# Binding a strand edge on LptA

An exposed β-strand poses a double chemical problem: its backbone offers hydrogen bonds in a fixed geometry, while the side chains around it mix greasy surface with charge. Here the strand belongs to the lipopolysaccharide export protein LptA from Xanthomonadaceae, and its partner is a 78-residue minibinder. All structures and binding effects below are computed, not measured.

Target sequence: MRPNPVNLLPALLLLAAASGAAAKSTDRKQPMDIAADSSDMLLNDDGVSKICGNVRISQGTLAIDADCAEVTRVKGDLTQVTLTGAPARLRQVNDNGEPMDASAARIIYFTKAAQITLSGGVVIDQPRGSMRGESIRYDLNTGRLNGGGDGSRIQMRLSPKPEGGG

Starting binder: MKLFFNGKWKEMEVNISSNGDMKMILVSEEDGETIEEELNDKEVKEFLKKYGIDIDKNFDLQDFLKVYDKLEEEKEEE

Predicted starting complex, target first:
């Protein structure tokens, strides 16, 4: 037997099975591009830089459009991007090619945790349903959307598949 | 718990209040008539458990979609 008494099936296979609607798994491996109309872009190795004017951030299929962004670097590494807009908008596709569209007053991307937090009039639309709330968390590793843990109200609407079999 | 809809599924609404209690509204249609069934927190948890989803913590859209798909499978077998 190899080091693990359980063969190679357990955790890895479960993760694959559980991730049917997961975020596009290759997105986090792509470079993050930041574009804006602002002429004053601070490129600090440490600290927060503010960028405004039709801000667009992309990383693979993940795209966020906003009015302003605050980019946080720690020892040269980008650790957080905070985007604000009226609304800010986020788009991505999952590994099945299904789109997700979201809007909120604020979107925070925690790059190390692979987590996105949306707040302020959050609306998330997917082909099979929508989610509304004041604070919703999006886990890029699993594709899961979570809310309600901060005491805010959440509403979800789910619809049947269009005619099966085509 | 027994769901008693015989019509076509239209939608499922899930509301989660500030204290974490869940409410589900199942909407179906039969012969042009809209039918709604409301489930309280306990009923929602029993409903999810029936379909192999045991959640008292974080919830997400995908867990409820899984239940939805299983309900459609049961209707097809009828």
């Amino acid at each position: 037997m190899r080091p693990n008494p359980v063969n190679l099936l357990p955790a890895l296979l479960l993760l694959a099975a559980a991730s049917g609607a997961a975020a596009k798994s290759t997105d986090r491996k792509q470079p993050m591009d930041i574009a804006a109309d602002s002429s004053d872009m601070l490129l600090n190795d440490d600290g927060v830089s503010k960028i405004c004017g039709n801000v667009r951030i992309s990383q693979g299929t993940l795209a966020i459009d906003a009015d302003c962004a605050e980019v946080t670097r720690v020892k040269g590494d980008l650790t957080q991007v905070t985007l604000t807009g009226a609304p800010a908008r986020l788009r991505q596709v999952n590994d099945n090619g299904e789109p997700m569209d979201a809007s909120a007053a604020r979107i925070i991307y925690f790059t190390k945790a692979a987590q996105i937090t949306l707040s302020g009039g959050v609306v998330i639309d997917q082909p099979r349903g929508s989610m509304r709330g004041e604070s919703i968390r999006y886990d890029l590793n699993t594709g899961r959307l979570n809310g309600g843990g901060d005491g805010s109200r959440i509403q979800m609407r789910l619809s049947p598949k269009p005619e099966g079999g085509g | 718990m027994k769901l008693f809809f015989n019509g076509k599924w239209k939608e499922m609404e899930v509301n989660i209040s500030s204290n974490g209690d869940m409410k589900m509204i199942l909407v179906s249609e039969e012969d042009g008539e809209t039918i709604e069934e409301e489930l309280n927190d306990k009923e929602v948890k029993e409903f999810l458990k029936k379909y192999g989803i045991d959640i008292d913590k974080n919830f997400d859209l995908q867990d409820f979609l899984k239940v939805y798909d299983k309900l459609e499978e049961e209707k097809e077998e009828e």

Each candidate is made from the parent sequence, the best design so far, and its substitutions carry forward only where stated. Residues numbered above 100 are the target's; the rest are the binder's unless marked otherwise.

## 1. Gln62 to Asp, Tyr68 to Asp

In the binder's second helix, Gln62 touches target Ala21, and Tyr68 lies against Leu158, Ser159 and Pro160. Are two aspartates a favourable change?

Result: No, they are predicted to be strongly unfavourable. No reliable pose emerges, perhaps because short, charged side chains cannot cover this largely nonpolar surface.

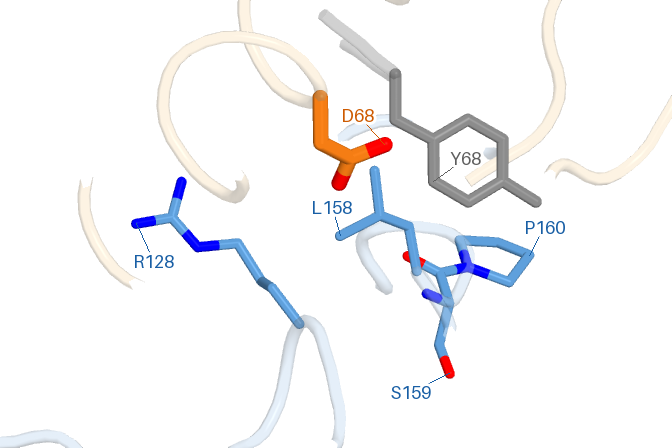
Tyr68 to Asp, old side chain gray and new orange, with target Arg128, Leu158, Ser159 and Pro160 in blue. The close-ups each come from a single predicted structure, whose polar contacts are dashed; only those that persist from model to model count as bonds in the text.

## 2. Met12 to Arg, Val14 to Glu

In the first strand, Met12 and Val14 pair with Leu158 and Met156 through backbone hydrogen bonds and pack against them. Does charging them damage the interface?

Result: Yes, predicted binding suffers. The binder's placement becomes uncertain, suggesting that these greasy neighbours accommodate charge poorly.

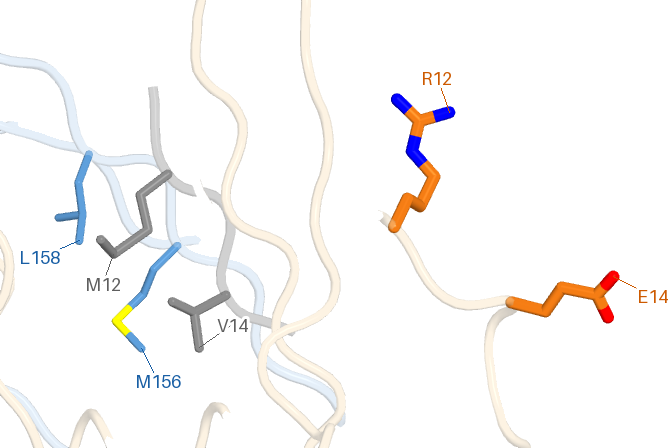
Met12 to Arg and Val14 to Glu, overlaid on the parent's pose beside Met156 and Leu158.

## 3. Asp60 to Glu, Leu61 to Phe

Loop residue Asp60 salt-bridges Arg144 and touches Leu145; helical Leu61 contacts Met156 and Leu158. How should this candidate compare with the parent sequence?

Result: Predicted binding improves, and both substitutions carry forward. Glu60 keeps the bridge, while Phe61 adds packing against Gly129 and Leu145. New backbone bonds join Lys57 to Gly149, Phe59 to Gly147 and Phe61 to Leu145. Fuller packing may seat the loop better, though neither substitution is tested alone.

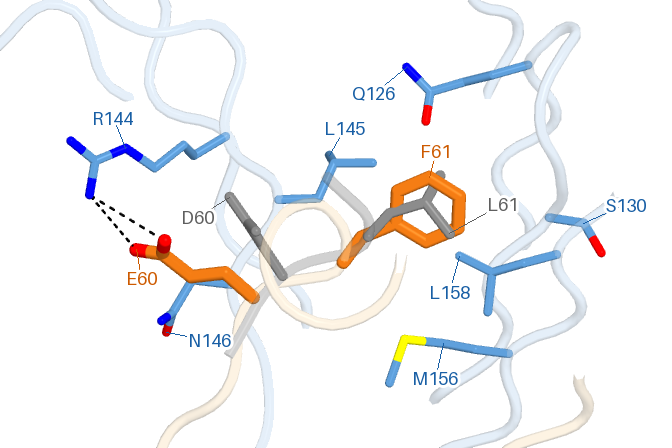
Asp60 to Glu and Leu61 to Phe, with Arg144, Leu145, Met156 and Leu158.

## 4. Glu11 to Lys, Leu65 to Phe

Strand residue Glu11 salt-bridges Arg157, and helical Leu65 rests against Arg128 and Leu158. Is this candidate worse than its parent?

Result: Yes, it is predicted to be far worse, with no dependable pose. Lysine may repel Arg157, and the ring may crowd its neighbours.

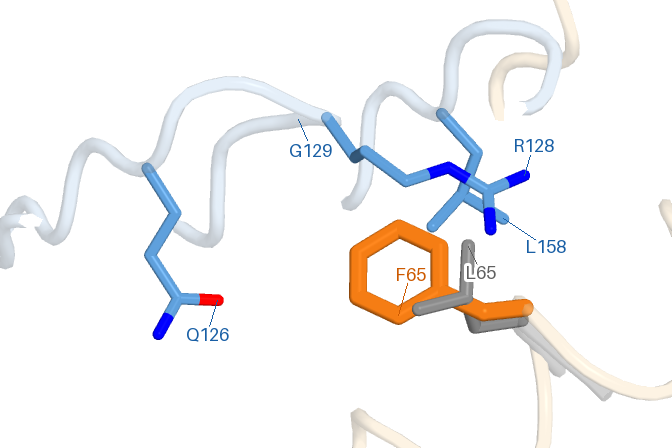
Leu65 to Phe, with Gln126, Arg128, Gly129 and Leu158.

## 5. Leu65 to Phe, Glu72 to Ile

Leu65 contacts Arg128 and Leu158; farther along the helix, Glu72 grazes Pro160. Would this candidate bind less well?

Result: Yes, less well in the model. Phe65 adds Gly129 and Ile72 meets Pro160, but the Lys57–Gly149 backbone bond disappears. Extra bulk may disturb the loop's seating.

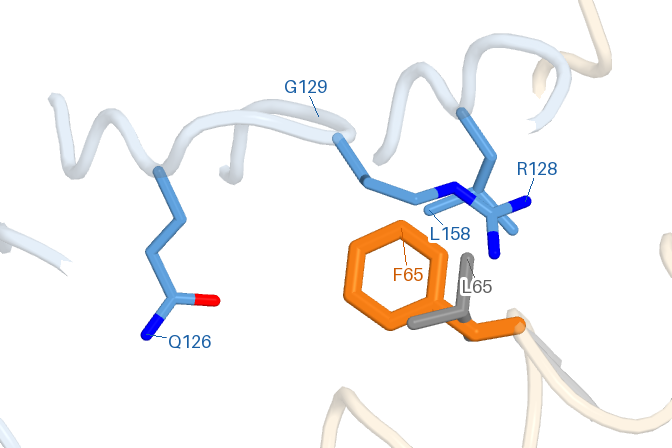
Leu65 to Phe near Arg128, Gly129 and Leu158, with the parent overlaid on the new pose.

## 6. Glu11 to Phe, Tyr68 to Phe

Glu11 bridges to Arg157, while Tyr68 covers Leu158 through Pro160. What is the expected outcome?

Result: Binding is predicted to improve, and both substitutions join the parent sequence. Phe11 lies against Arg157, Phe68 keeps tyrosine's contacts, and Glu13 gains a hydrogen bond to Gln155. A ring can favourably cover arginine, and the tyrosine hydroxyl seems dispensable; either change could explain the gain.

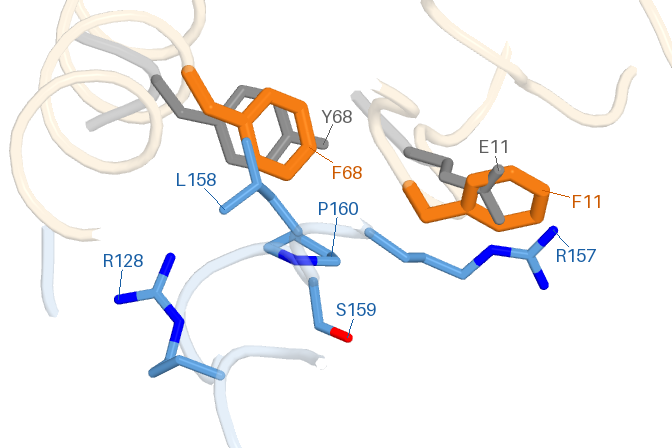
Glu11 to Phe and Tyr68 to Phe, with Arg157, Leu158, Ser159 and Pro160.

## 7. Met12 to Gln, Phe59 to Lys

Met12 pairs with Leu158. In the loop, Phe59 touches Ile154 and bonds to Gly147's backbone. Are polar replacements favourable?

Result: No, predicted binding falls sharply. Two hydrophobic side chains are gone, but without a trustworthy pose the cause remains unclear.

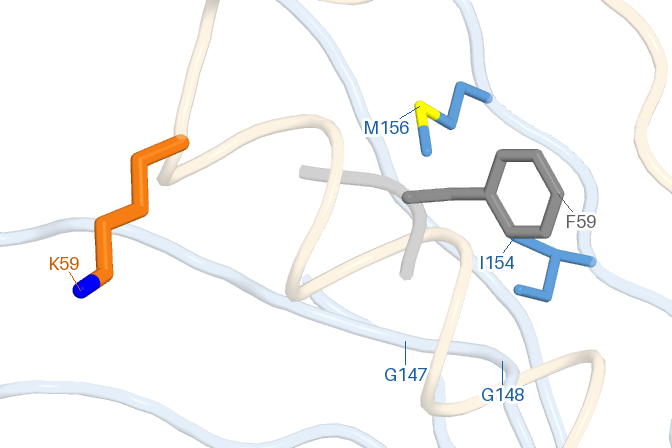
Phe59 to Lys, overlaid on the parent's pose near Gly147, Gly148, Ile154 and Met156.

## 8. Met12 to Gln, Asn15 to Asp

Met12 packs against Leu158, and Asn15, on the same strand, brushes Ile154 and Gln155. Do these substitutions harm the interface?

Result: Yes, binding is expected to suffer. Gln12 keeps its Leu158 contacts and Asp15 salt-bridges Arg153, but the Glu13–Gln155 bond and Ile16–Ile154 packing go. The new bridge apparently fails to compensate.

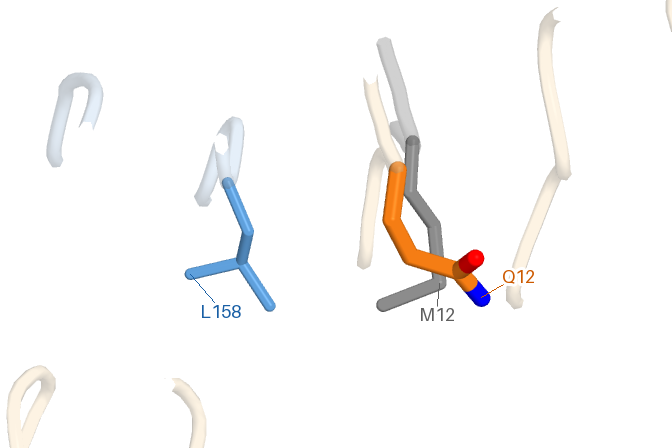
Met12 to Gln beside Leu158.

## 9. Phe11 to Glu, Met12 to Gln

These strand neighbours lie against Arg157 and Leu158, respectively. How should the candidate fare against its parent?

Result: Predicted binding is greatly impaired. Glu11 regains its salt bridge and Gln12 stays paired, while Phe61 loses its packing against Leu145. Nonpolar coverage here may be worth more than a charge pair.

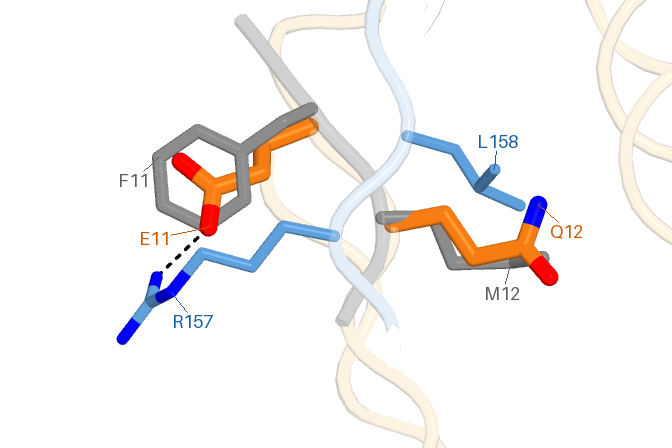
Phe11 to Glu and Met12 to Gln, with Arg157 and Leu158.

## 10. Asn15 to Asp, Phe59 to Lys

Asn15 skims Ile154 and Gln155; Phe59 contacts Gly147 and Ile154. Is this a poorer binder?

Result: Yes, far poorer by prediction. Asp15 bridges to Arg153, but the binder shifts, Lys59 finds no stable partner and the Glu60–Arg144 bridge breaks. Together, the substitutions may unseat the loop.

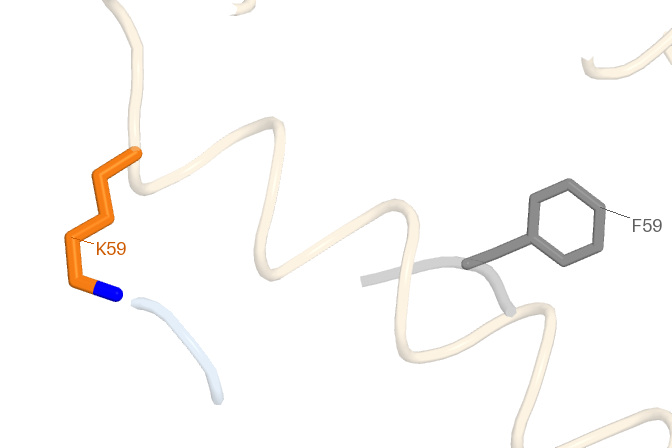
Phe59 to Lys, with the parent overlaid on the new pose and no target residue near enough to draw.

## 11. Glu43 to Gln, Asn58 to Asp

Glu43, in the first helix, has no lasting target contact, and loop residue Asn58 only brushes Asn146 through Gly149. Would binding weaken?

Result: No, it is predicted to stay about the same. Gln43 remains unengaged, and Asp58 salt-bridges Arg137, perhaps gaining little over contact with water.

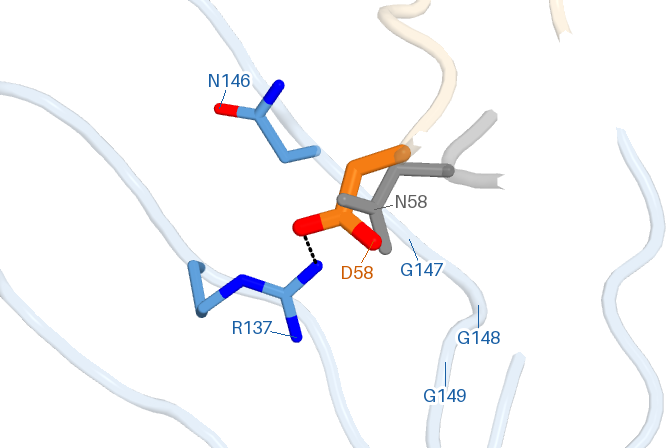
Asn58 to Asp, with Arg137 and Asn146 through Gly149.

## 12. Phe68 to Ile, Asp69 to Trp

In the second helix, Phe68 covers Leu158 through Pro160, while Asp69 salt-bridges Arg128 and touches Lys161. What outcome is expected?

Result: Modelled binding diminishes. Ile68 only grazes Arg128, and Trp69 packs against it without a charge pair. Trp9 takes up the vacated surface, apparently without making good the losses.

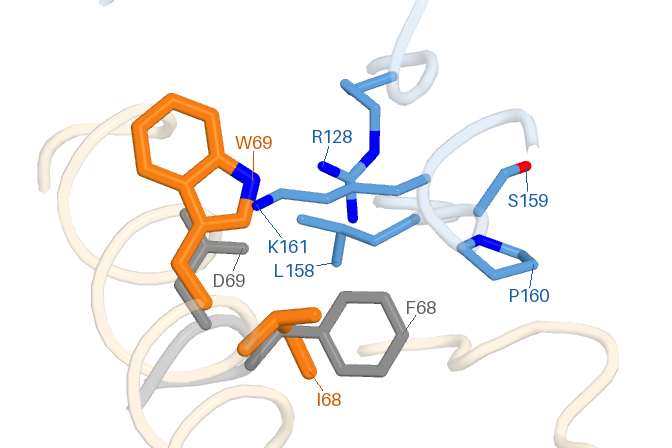
Phe68 to Ile and Asp69 to Trp, with Arg128 and Leu158 through Lys161.

## 13. Ile16 to Leu, Phe61 to Met

Strand residue Ile16 pairs with and packs against Ile154. Phe61's neighbours include Met131, Leu145, Met156 and Leu158. Is this exchange favourable?

Result: The prediction is neutral. Leu16 retains the backbone bond, and Met61 still reaches Gly129, Met156 and Leu158. Flexible, nonpolar methionine seems adequate despite its narrower set of contacts.

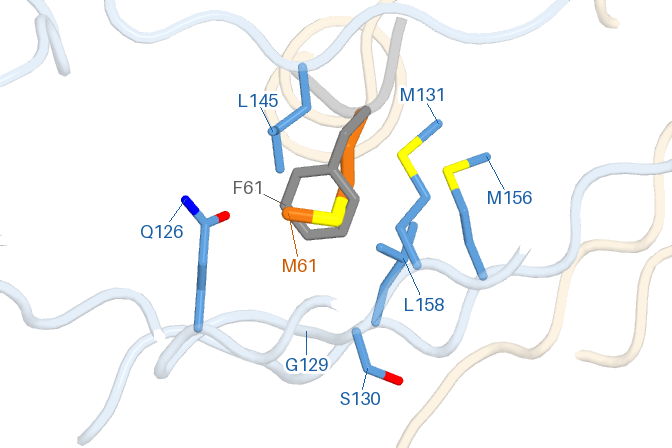
Phe61 to Met, with Gly129, Met131, Leu145, Met156 and Leu158.

## 14. Phe61 to Thr, Phe64 to Val

Both helical rings press against Met156 and Leu158. Do smaller residues damage the interface?

Result: Yes, predicted binding suffers severely. The binder shifts, Thr61 hydrogen-bonds to the backbone of target Leu15, and Val64 has no consistent partner. This patch probably needs hydrophobic bulk.

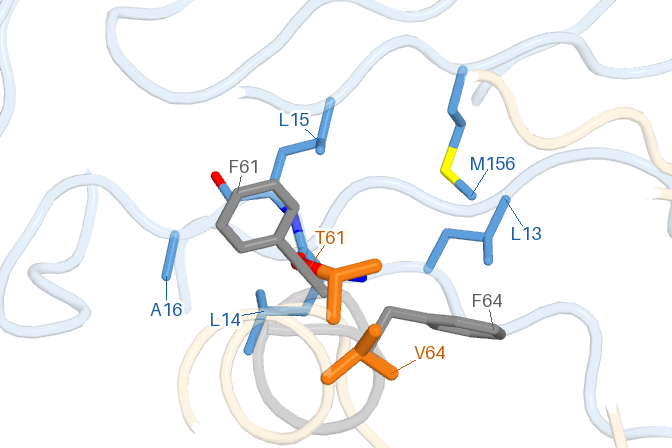
Phe61 to Thr and Phe64 to Val near target Leu13 through Ala16 and Met156, with the parent overlaid on the new pose.

## 15. Glu13 to Leu, Asn58 to Pro

Strand residue Glu13 bonds to Gln155 and salt-bridges Arg157; Asn58 skims Asn146 through Gly149. How should this candidate compare?

Result: Predicted binding is comparable. Leu13 rests against Arg157, Pro58 makes no lasting contact, and the Phe59–Gly147 bond goes. New packing may offset the lost polar contacts.

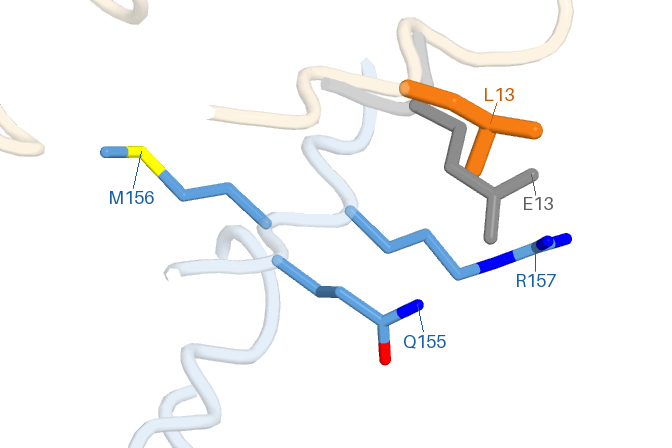
Glu13 to Leu, with Gln155, Met156 and Arg157.

## 16. Phe59 to Lys, Glu60 to Asp

Phe59 contacts Gly147 and Ile154, while Glu60 bridges to Arg144 and hydrogen-bonds to Asn146. Is this candidate worse than the parent sequence?

Result: No, it is predicted to be better, and both substitutions carry forward. Lys59 keeps the Gly147 backbone bond, Asp60 keeps the bridge, and Asn15 gains a bond to Gln155. The contacts do not clearly explain the gain. Lys59 also appears in candidates 7 and 10, so its accompanying substitution seems to matter.

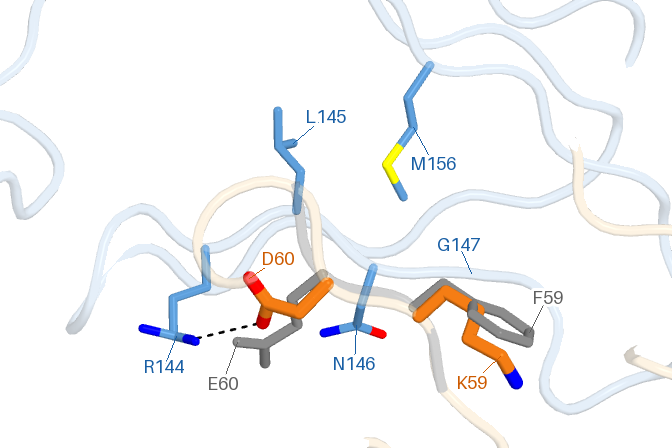
Phe59 to Lys and Glu60 to Asp near Arg144 through Gly147, with the parent overlaid on the new pose.

## 17. Trp9 to Leu, Met12 to Gln

On the first strand, Trp9 lightly touches Pro160 and Met12 lies against Leu158. Would this candidate bind less well?

Result: Yes, predicted binding weakens. Both positions keep their contacts, but Glu13 and Asn15 lose their bonds to Gln155. Every Gln12 candidate fares worse, suggesting that Leu158 prefers a nonpolar neighbour, although this substitution is never tested alone.

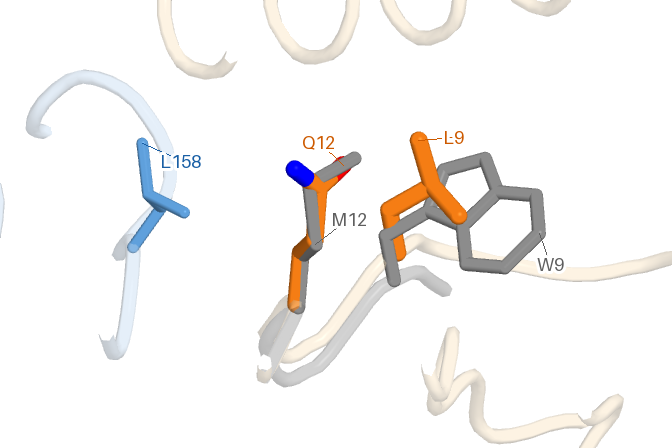
Trp9 to Leu and Met12 to Gln, with Leu158.

## 18. Ser18 to Pro, Asn58 to Asp

Both sit in loops: Ser18 grazes Gly151 and Arg153, and Asn58 now hydrogen-bonds to Arg137. What is the expected effect?

Result: Predicted binding is essentially unchanged. Pro18 meets Arg153, while Asp58 salt-bridges Arg137 and bonds to Gly149's backbone. These peripheral contacts seem to add little.

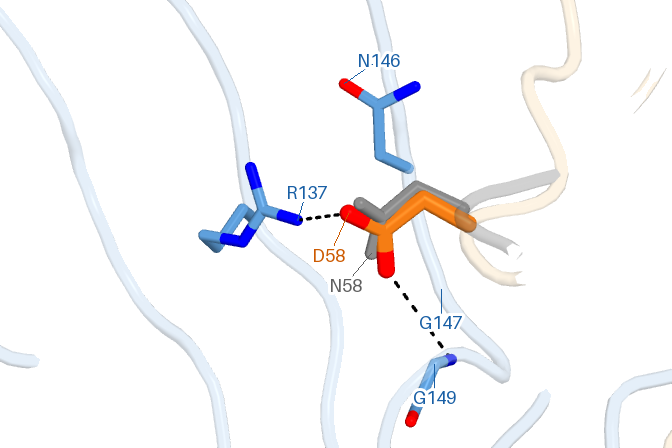
Asn58 to Asp, with Arg137, Asn146, Gly147 and Gly149.

## What this target wants

Candidate 16 is the best overall, with predicted binding far better than the start. It differs by Glu11 to Phe, Phe59 to Lys, Leu61 to Phe and Tyr68 to Phe.

Final binder: MKLFFNGKWKFMEVNISSNGDMKMILVSEEDGETIEEELNDKEVKEFLKKYGIDIDKNKDFQDFLKVFDKLEEEKEEE

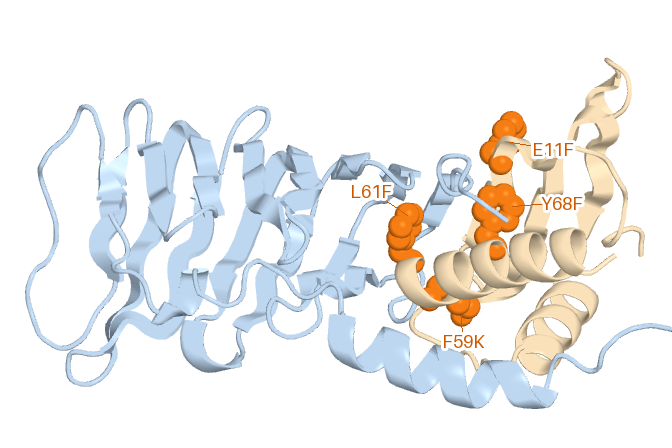
The final complex, target pale blue and binder pale orange, with side chains changed from the start as orange spheres.

The predictions favour backbone pairing from binder positions 12, 14 and 16 to target Leu158, Met156 and Ile154, and from 57, 59 and 61 to Gly149, Gly147 and Leu145. Around Met156 through Pro160, they favour nonpolar side chains: Phe11, Met12, Val14, Phe or Met at 61, Phe64, Leu65 and Phe68. Acids at 60 and 63 meet Arg144, Asp69 meets Arg128, and position 59 accepts lysine in some settings.

Because substitutions come in pairs, individual preferences remain inferences. The predictions argue against polar residues at 12, charge at 11 or 14, Asp at 15, shrinking 61 and 64 together, Phe at 65, and losing the ring at 68. Extra salt bridges at the rim bring no clear predicted gain.